The target is Immunity protein 50 from Hyphomicrobiales.

Target sequence: MVWSMDEILQIRVRAQQELAASLADIPGGRDVLDWFDGPPEFGDAEIVSLHLDRRGPITLRIALDHCGKSAIFVFDLAAWIDTDLRGFSHQNVISGLTLRRAEEREVQPWELGVGCRPGEWTIELGPCFGAYGTIRADIARIVIEQVPDA

Starting minibinder sequence: SVEVSWDPATRVLTVDFDLEGVRDTAVVDLDGPPGASVDSPRGRRISRTATPDSATVVADFFSPDGERLLRLTVRARVDGDRLTAEPSLRLFRR

This is the structural model for those sequences.
């Protein structure tokens, strides 16, 4: 398999455009775009935690440093989650993050209740070191927690 | 350019980089230890991770001052003789 540098740059441009569009469609996502003046780079970001509580919030926290700005992204996941994360350890660095909305397709009867709901998101966490994989969820909002420099 | 090739007989994956005349090669044995890295020639650092059916190669490129300029990541999966791979690029800003 072979790619030119122009092809690789186009892949990056499309991925960043898709990330910006997805963020704009999520509550709190426009604040993210405003904070970073565009879509952030999630390469080298760290998965801080995935908190699962049947009686409380379900949250995914990702730390990143983009254009001299450090933040923790908190994905407030609604009442359910379907996760396929592998290799979670004391250090979890991702190669990137994508947000993909469920595409329209014919839903078979046996698929009801299996991540086929309108508005569902897939969060893809690219491998680098430690955890990687996918999380399917309804994203209630994204919150930025500013990380102190000192 | 980036070229990824797979030899199912030896289970060795090769990633050849040519970034604006800067050339290098990463060789990944999918049966070898994960997390192996190759110390860079000047201005590069290449690291590798592997599982029995996948590999990730990360190539960092640095300025003469030691600042990271870009990172090229190649993620590959194999299934018998079949190879799939995806490149990604991150740019770093001073």
């Amino acid at each position: 398999m072979v790619w030119s540098m122009d092809e690789i740059l186009q892949i990056r441009v499309r991925a960043q455009q898709e990330l910006a569009a997805s963020l704009a469609d999520i509550p709190g996502g426009r604040d993210v775009l405003d904070w970073f003046d565009g879509p952030p780079e999630f390469g080298d970001a760290e998965i801080v935690s995935l908190h699962l509580d049947r009686r409380g919030p379900i949250t995914l926290r990702i730390a990143l440093d983009h254009c001299g700005k450090s933040a923790i992204f908190v994905f407030d996941l609604a009442a359910w989650i379907d996760t396929d994360l592998r290799g979670f350890s004391h250090q979890n660095v991702i190669s990137g993050l994508t947000l993909r909305r469920a595409e329209e397709r014919e839903v078979q009867p046996w698929e009801l209740g299996v991540g086929c709901r309108p508005g569902e998101w897939t969060i893809e966490l690219g491998p680098c070191f430690g955890a990687y994989g996918t999380i399917r969820a309804d994203i209630a909002r994204i919150v930025i927690e500013q990380v102190p420099d000192a | 350019s980036v070229e990824v090739s797979w030899d199912p007989a030896t289970r060795v994956l090769t990633v050849d980089f040519d970034l604006e005349g800067v050339r290098d090669t990463a060789v990944v044995d999918l049966d070898g230890p994960p997390g192996a890295s190759v110390d860079s020639p000047r201005g590069r650092r290449i690291s590798r991770t592997a599982t029995p059916d996948s590999a990730t190669v990360v190539a960092d490129f640095f300025s003469p001052d030691g600042e990271r300029l870009l990172r090229l990541t190649v993620r590959a999966r194999v299934d018998g003789d079949r190879l799939t791979a995806e490149p990604s690029l991150r740019l770093f800003r001073r």

All structures and binding outcomes here are computed predictions, not measurements.

What happens when the starting binder takes p.Ser1Arg, p.Ala36Gln, p.Ser47Asn and p.Thr73Val?

Predicted binding is greatly improved, and this mutant becomes the best design so far. The binder's Ser1 only grazes the target, whereas Arg1 rests against target Val2. Asn47 finds target Phe129, and Val73 sits more closely on target Ser95 than the threonine does. Gln36 has no lasting contact. The binder's unchanged Val58 and Arg71 also reach target Cys128, so the gain may come from a broader interface, though no single mutation can take the credit.

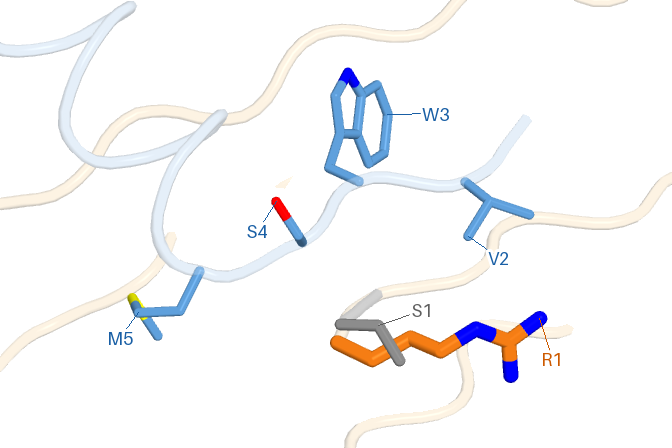
The p.Ser1Arg mutation beside target Val2, Trp3, Ser4 and Met5, with the old side chain gray, the new one orange and target residues blue. These views use one predicted model apiece and draw its polar contacts as dashes; the discussion ignores those that don't recur across predictions.

How does that design respond to p.Ala85Glu with p.Arg90Lys?

Predicted binding is sharply reduced, and neither mutation is kept. Beforehand, the binder's Ala85 lies against target Trp3, while Arg90 hydrogen-bonds to the target backbone at Gly43 and Asp65. The mutant cannot be placed reliably on the target, so its contacts are unknown. A charged glutamate may suit the tryptophan's surface poorly, and lysine may not reproduce arginine's hydrogen bonds.

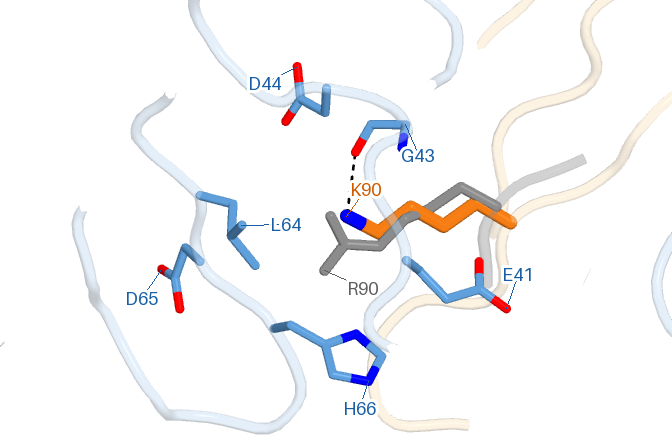
The p.Arg90Lys mutation near target Glu41, Gly43, Asp44 and Asp65.

What comes of pairing p.Ala50Trp with p.Leu89Ala?

The pair improves predicted binding and is carried forward. Leu89, on the binder's last strand, leans on Ile8, Leu9 and Arg12 of a target helix. The smaller Ala89 keeps the Ile8 contact and forms a backbone hydrogen bond with it, while Trp50 only skims target Tyr132. The binder also shifts, bringing its Gln36 into a hydrogen bond with the backbone of target Gly130 and its Thr49 against target Pro127. This repositioning may matter more than either new side chain's contacts.

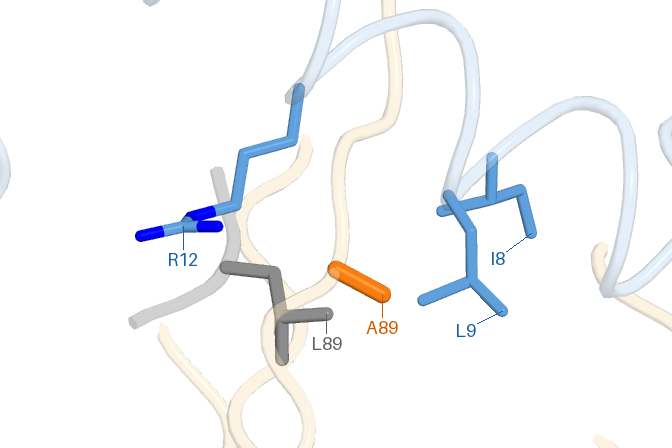
The p.Leu89Ala mutation with target Ile8, Leu9 and Arg12.

What do p.Leu69Thr and p.Ser88Asp do?

Predicted binding is improved, making this the best design so far. The binder's Ser88 already touches target Arg12, and the negatively charged Asp88 turns that contact into a salt bridge. Binder position 69 has no stable contact before or after, so the charge pairing is the likelier explanation, although it is not tested alone. Elsewhere, binder Val2 regains target Trp3 and binder Leu19 meets target Met5, while Ala89 lets go of target Ile8.

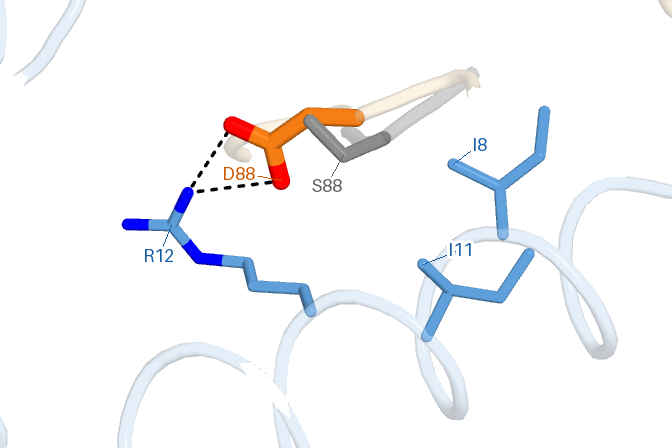
The p.Ser88Asp mutation beside target Ile8, Ile11 and Arg12.

How does a mutant with p.Arg1Leu and p.Arg71Asn fare?

Predicted binding is essentially unchanged, and the mutations are not adopted. Leu1 keeps the contact with target Val2 and adds target Ser4. Asn71 gives up the arginine's salt bridge to target Asp44, but binder Arg90 now pairs with that aspartate and with target Glu41, which may make up for the loss.

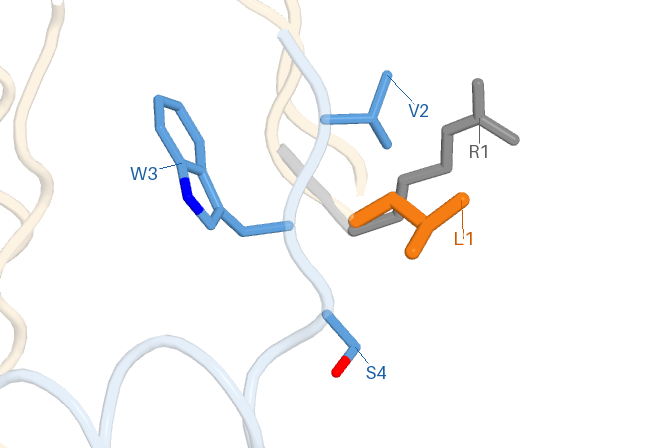
The p.Arg1Leu mutation next to target Val2, Trp3 and Ser4.

What is the effect of p.Val4Leu, p.Thr49Asn, p.Val58Thr and p.Asp88Leu together?

They greatly reduce predicted binding and are dropped. Leu4 preserves the backbone hydrogen bond to target Met1 and the contact with target Trp3, so the cause probably lies elsewhere. Uncharged Leu88 cannot form the salt bridge to target Arg12, Asn49 keeps target Pro127 but loses Tyr132, and the more polar Thr58 leaves target Cys128. Any of these losses could contribute.

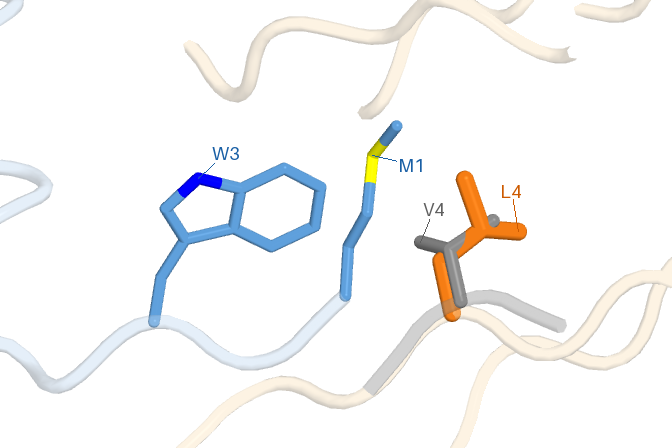
The p.Val4Leu mutation with target Met1 and Trp3.

What about p.Glu20Asp, p.Gln36Leu, p.Arg71Tyr and p.Ala85Gly?

Predicted binding is much reduced, so the best design so far stands. Tyr71 trades the salt bridge with target Asp44 for packing and a hydrogen bond to its backbone. Leu36, lacking a polar side chain, loses target Gly130, and Gly85 has no methyl group to set against target Trp3. Since the earlier Asn71 mutant tolerates losing the same salt bridge, these other losses or the tyrosine's bulk seem likelier causes.

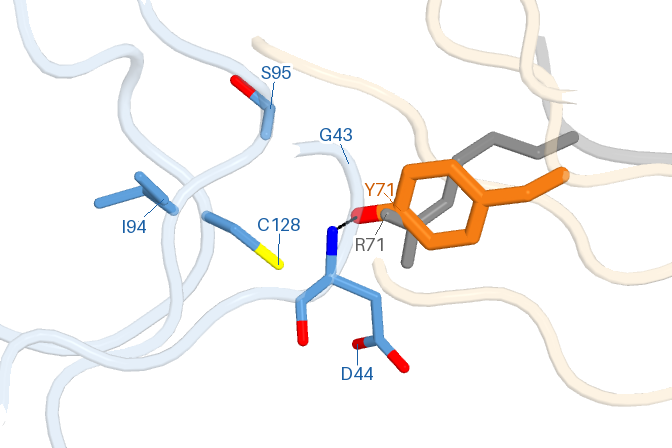
The p.Arg71Tyr mutation among target Gly43, Asp44, Ile94, Ser95 and Cys128.

What if p.Arg1Leu is combined with p.Val58Trp?

The reduction in predicted binding is large, and the pair is set aside. Leu1 still contacts target Val2, and Trp58 keeps target Cys128 while adding Ser95 and a hydrogen bond to the backbone of Pro127. However, binder Arg68 loses its salt bridge to target Asp44, and binder Pro34 leaves target Arg86. Leu1 also occurs in the mutant with unchanged predicted binding, which points to the tryptophan, perhaps because its large ring displaces other parts of the interface.

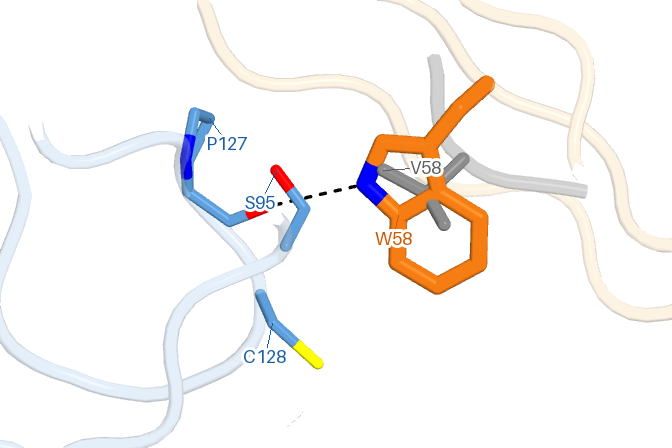
The p.Val58Trp mutation beside target Ser95, Pro127 and Cys128.

Where do p.Thr49Asn and p.Thr56Ser lead?

They lead to strongly reduced predicted binding, and the threonines stay. Both threonines rest on target Pro127, with Thr49 also meeting target Tyr132. In the mutant, Asn49 has no persistent contact and Ser56 only brushes the proline. Binder Trp50 moves onto this patch, but Gln36 loses target Gly130. Threonine's methyl group may suit these rings in a way that asparagine and serine cannot match.

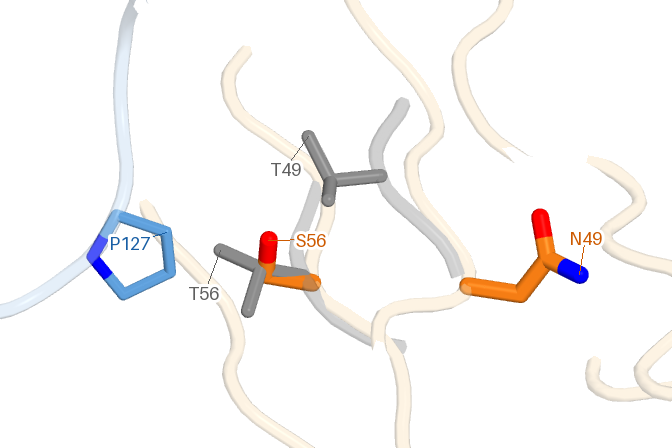
The p.Thr49Asn and p.Thr56Ser mutations near target Pro127, with the old binder laid onto the new pose.

How do p.Thr84Arg and p.Arg90His affect the design?

Predicted binding is reduced, and neither is retained. Binder position 84 hardly reaches target Met1 with either side chain. Arg90 lies against target Glu41 and the like-charged Arg12, whereas His90 hydrogen-bonds to both. That looks favorable, so the local contacts do not explain the result. Farther away, packing on target Arg86 and Gly130 is lost.

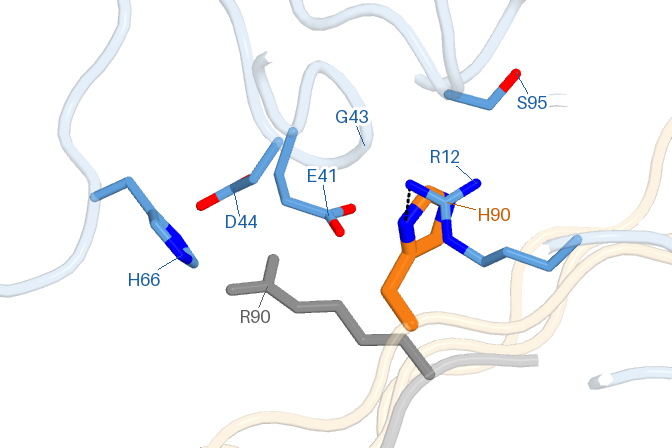
The p.Arg90His mutation with target Arg12, Glu41, Gly43 and Asp44.

What follows from p.Arg75Leu and p.Asp88Ile?

This mutant has reduced predicted binding and is not taken forward. The binder's Arg75 forms a salt bridge with target Glu124, as its Asp88 does with target Arg12. Their replacements settle instead on target Pro127 and Ser95, respectively. The added nonpolar contact apparently does not repay the loss of complementary charges.

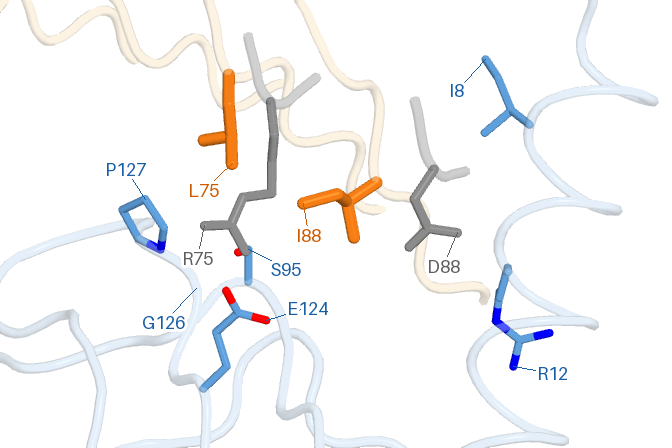
The p.Arg75Leu and p.Asp88Ile mutations with target Arg12, Ser95, Glu124 and Pro127.

And if the mutations are p.Leu19Tyr and p.Arg75Asn?

Predicted binding is reduced here too, leaving the best design so far in place. The short, neutral Asn75 loses the salt bridge to target Glu124 and finds no steady partner. Tyr19 only glances off target Met5, where leucine sits snugly. The result fits a useful role for the binder's Arg75, although the poorer fit at position 19 may share the blame.

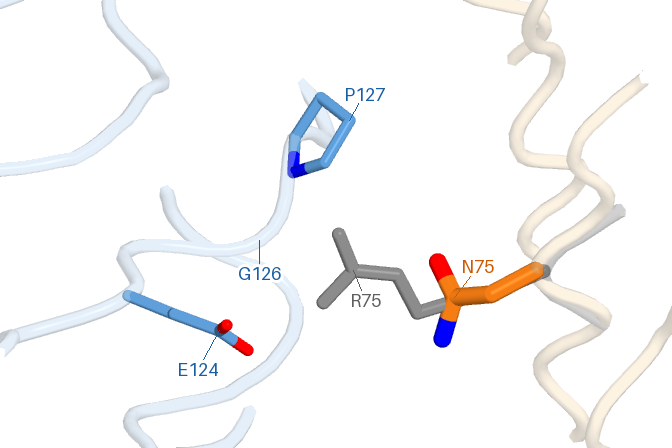
The p.Arg75Asn mutation near target Glu124, Gly126 and Pro127.

What results from p.Val2Ala, p.Val4Asp, p.Glu20Asp and p.Arg71Trp?

Predicted binding is heavily reduced, and all four are discarded. The binder's Val2 and Val4 form backbone hydrogen bonds with target Trp3 and Met1, respectively, and both cover the tryptophan. Ala2 and Asp4 lose those bonds and that packing. Valine favors an extended strand more than alanine or aspartate does, so disrupted strand pairing is a plausible cause. Trp71 spreads over target Gly43, Asp44, Ser95 and Cys128 without rescuing the mutant, and Asp20 loses a faint contact with target Met5.

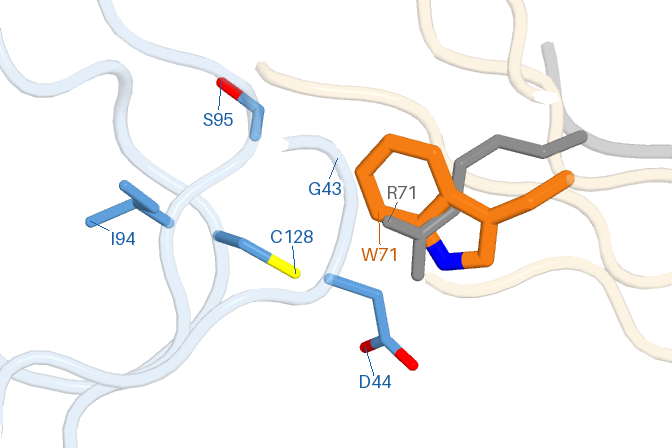
The p.Arg71Trp mutation among target Gly43, Asp44, Ile94, Ser95 and Cys128.

How does the binder do with p.Gln36Ala and p.Asp88Ala?

Its predicted binding is reduced, so Gln36 and Asp88 remain. The alanines remove the hydrogen bond to target Gly130 and the salt bridge to target Arg12, and new packing on target Phe129 does not appear to compensate. Either polar interaction may matter, but this mutant cannot separate them.

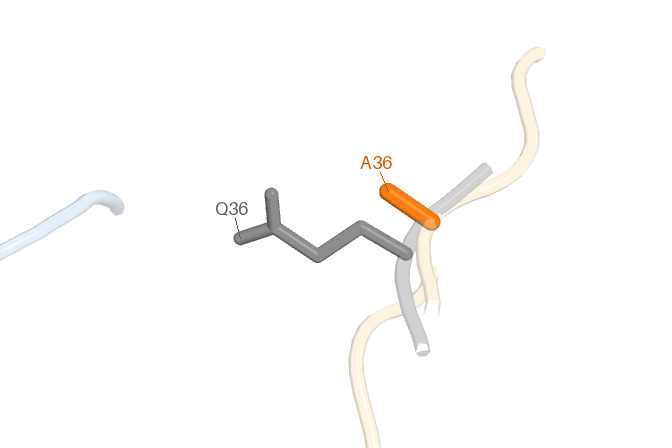
The p.Gln36Ala mutation, with the old binder laid onto the new pose and no target residue close enough to draw.

What do p.Asn47Val and p.Asp88Ser bring?

They reduce predicted binding and are not kept. Returning binder position 88 to serine leaves only a light touch on target Arg12 in place of the salt bridge. Val47 contacts target Phe129 rather than Cys128, which binder Val58 also loses. The missing negative charge is again a plausible factor, alongside this rearrangement.

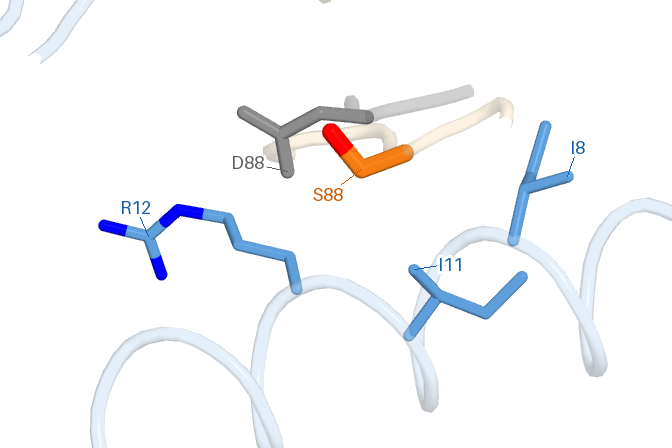
The p.Asp88Ser mutation beside target Ile8, Ile11 and Arg12.

What happens with p.Val38Gln, p.Phe61Leu, p.Asp88Ser and p.Ala89Leu?

Predicted binding is reduced, and the mutant is passed over. Leu89 extends beyond target Met5 to Ile8 and Leu9, but binder Leu19 and Leu70 lose that methionine, and Ser88 cannot pair charges with target Arg12. The larger side chain at 89 seems mostly to redistribute packing. Binder positions 38 and 61 have no sustained target contact before or after, so any effect from them is probably indirect.

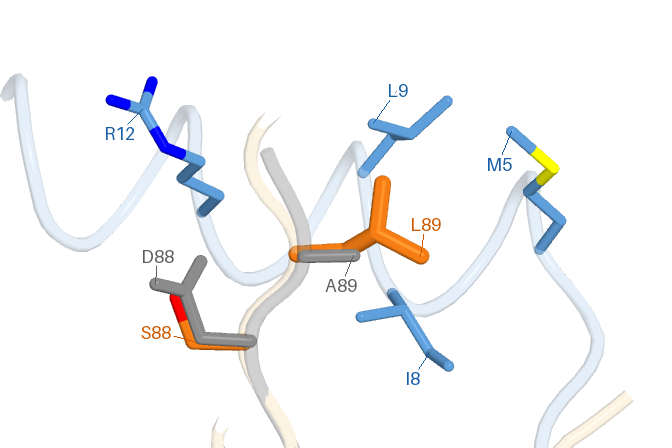
The p.Ala89Leu and p.Asp88Ser mutations with target Met5, Ile8, Leu9 and Arg12.

What is the outcome of p.Glu3Asn, p.Leu83Ile, p.Ala85Pro and p.Pro87Glu?

Predicted binding is greatly reduced, and none is adopted. No trustworthy arrangement of the complex emerges, leaving only the old contacts as a guide. Binder Glu3 and Leu83 lie against target Val2 and Met1, Ala85 meets target Trp3, and Pro87 nestles among target Trp3, Ile8 and Ile11. Glu87 would bring a charge into that hydrophobic cluster, while Pro85, lacking a backbone amide hydrogen, could distort the binder's strand.

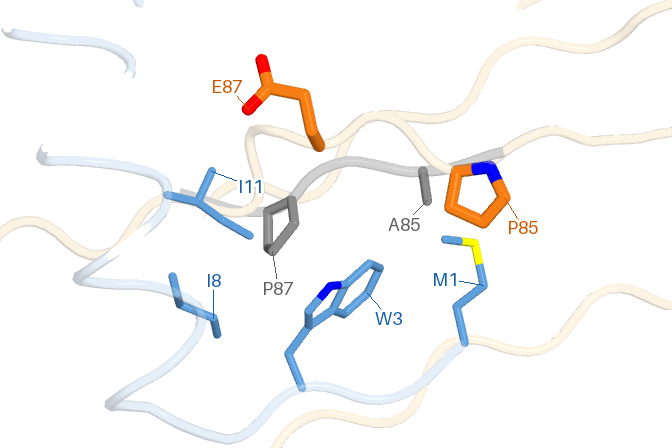
The p.Pro87Glu and p.Ala85Pro mutations near target Met1, Trp3, Ile8 and Ile11, with the mutant laid onto the earlier design's pose.

Which design is best overall?

It is the fourth mutant, which carries p.Ser1Arg, p.Ala36Gln, p.Ser47Asn, p.Ala50Trp, p.Leu69Thr, p.Thr73Val, p.Ser88Asp and p.Leu89Ala. Its predicted binding is greatly improved over the start, and its interface is modelled with confidence.

Its sequence is: RVEVSWDPATRVLTVDFDLEGVRDTAVVDLDGPPGQSVDSPRGRRINRTWTPDSATVVADFFSPDGERTLRLVVRARVDGDRLTAEPDARLFRR

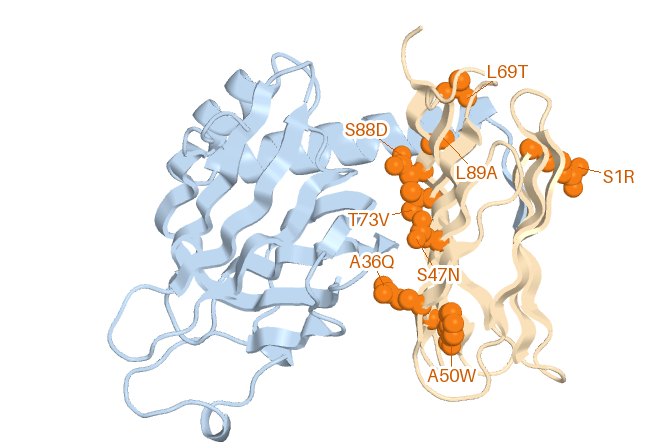
The whole final complex, with the target pale blue, the binder pale orange and side chains that differ from the start as orange spheres.

What does this target want from a binder?

Because the mutations come in groups, preferences at single positions are inferences. The predictions favor a binder strand paired with the target's N-terminus, with residues like Val2 and Val4 holding it there. They also favor compact nonpolar side chains at binder Ala85 and Pro87, around target Trp3.

Charge appears most useful at binder Asp88, facing target Arg12, and Arg75, facing target Glu124: every mutant replacing either has reduced predicted binding. Target Asp44 is met by binder Arg68 and Arg71, though Arg90 may stand in for the latter. Along the target's Pro127 to Tyr132 stretch, the predictions favor modestly sized, branched side chains at binder Thr49, Thr56 and Val58, with Asn47 alongside and Gln36 donating a hydrogen bond to target Gly130.

They disfavor acidic residues at binder positions 4, 85 and 87, glycine or proline at 85, and bulky aromatics at 58 or 71, even where those rings add contacts of their own.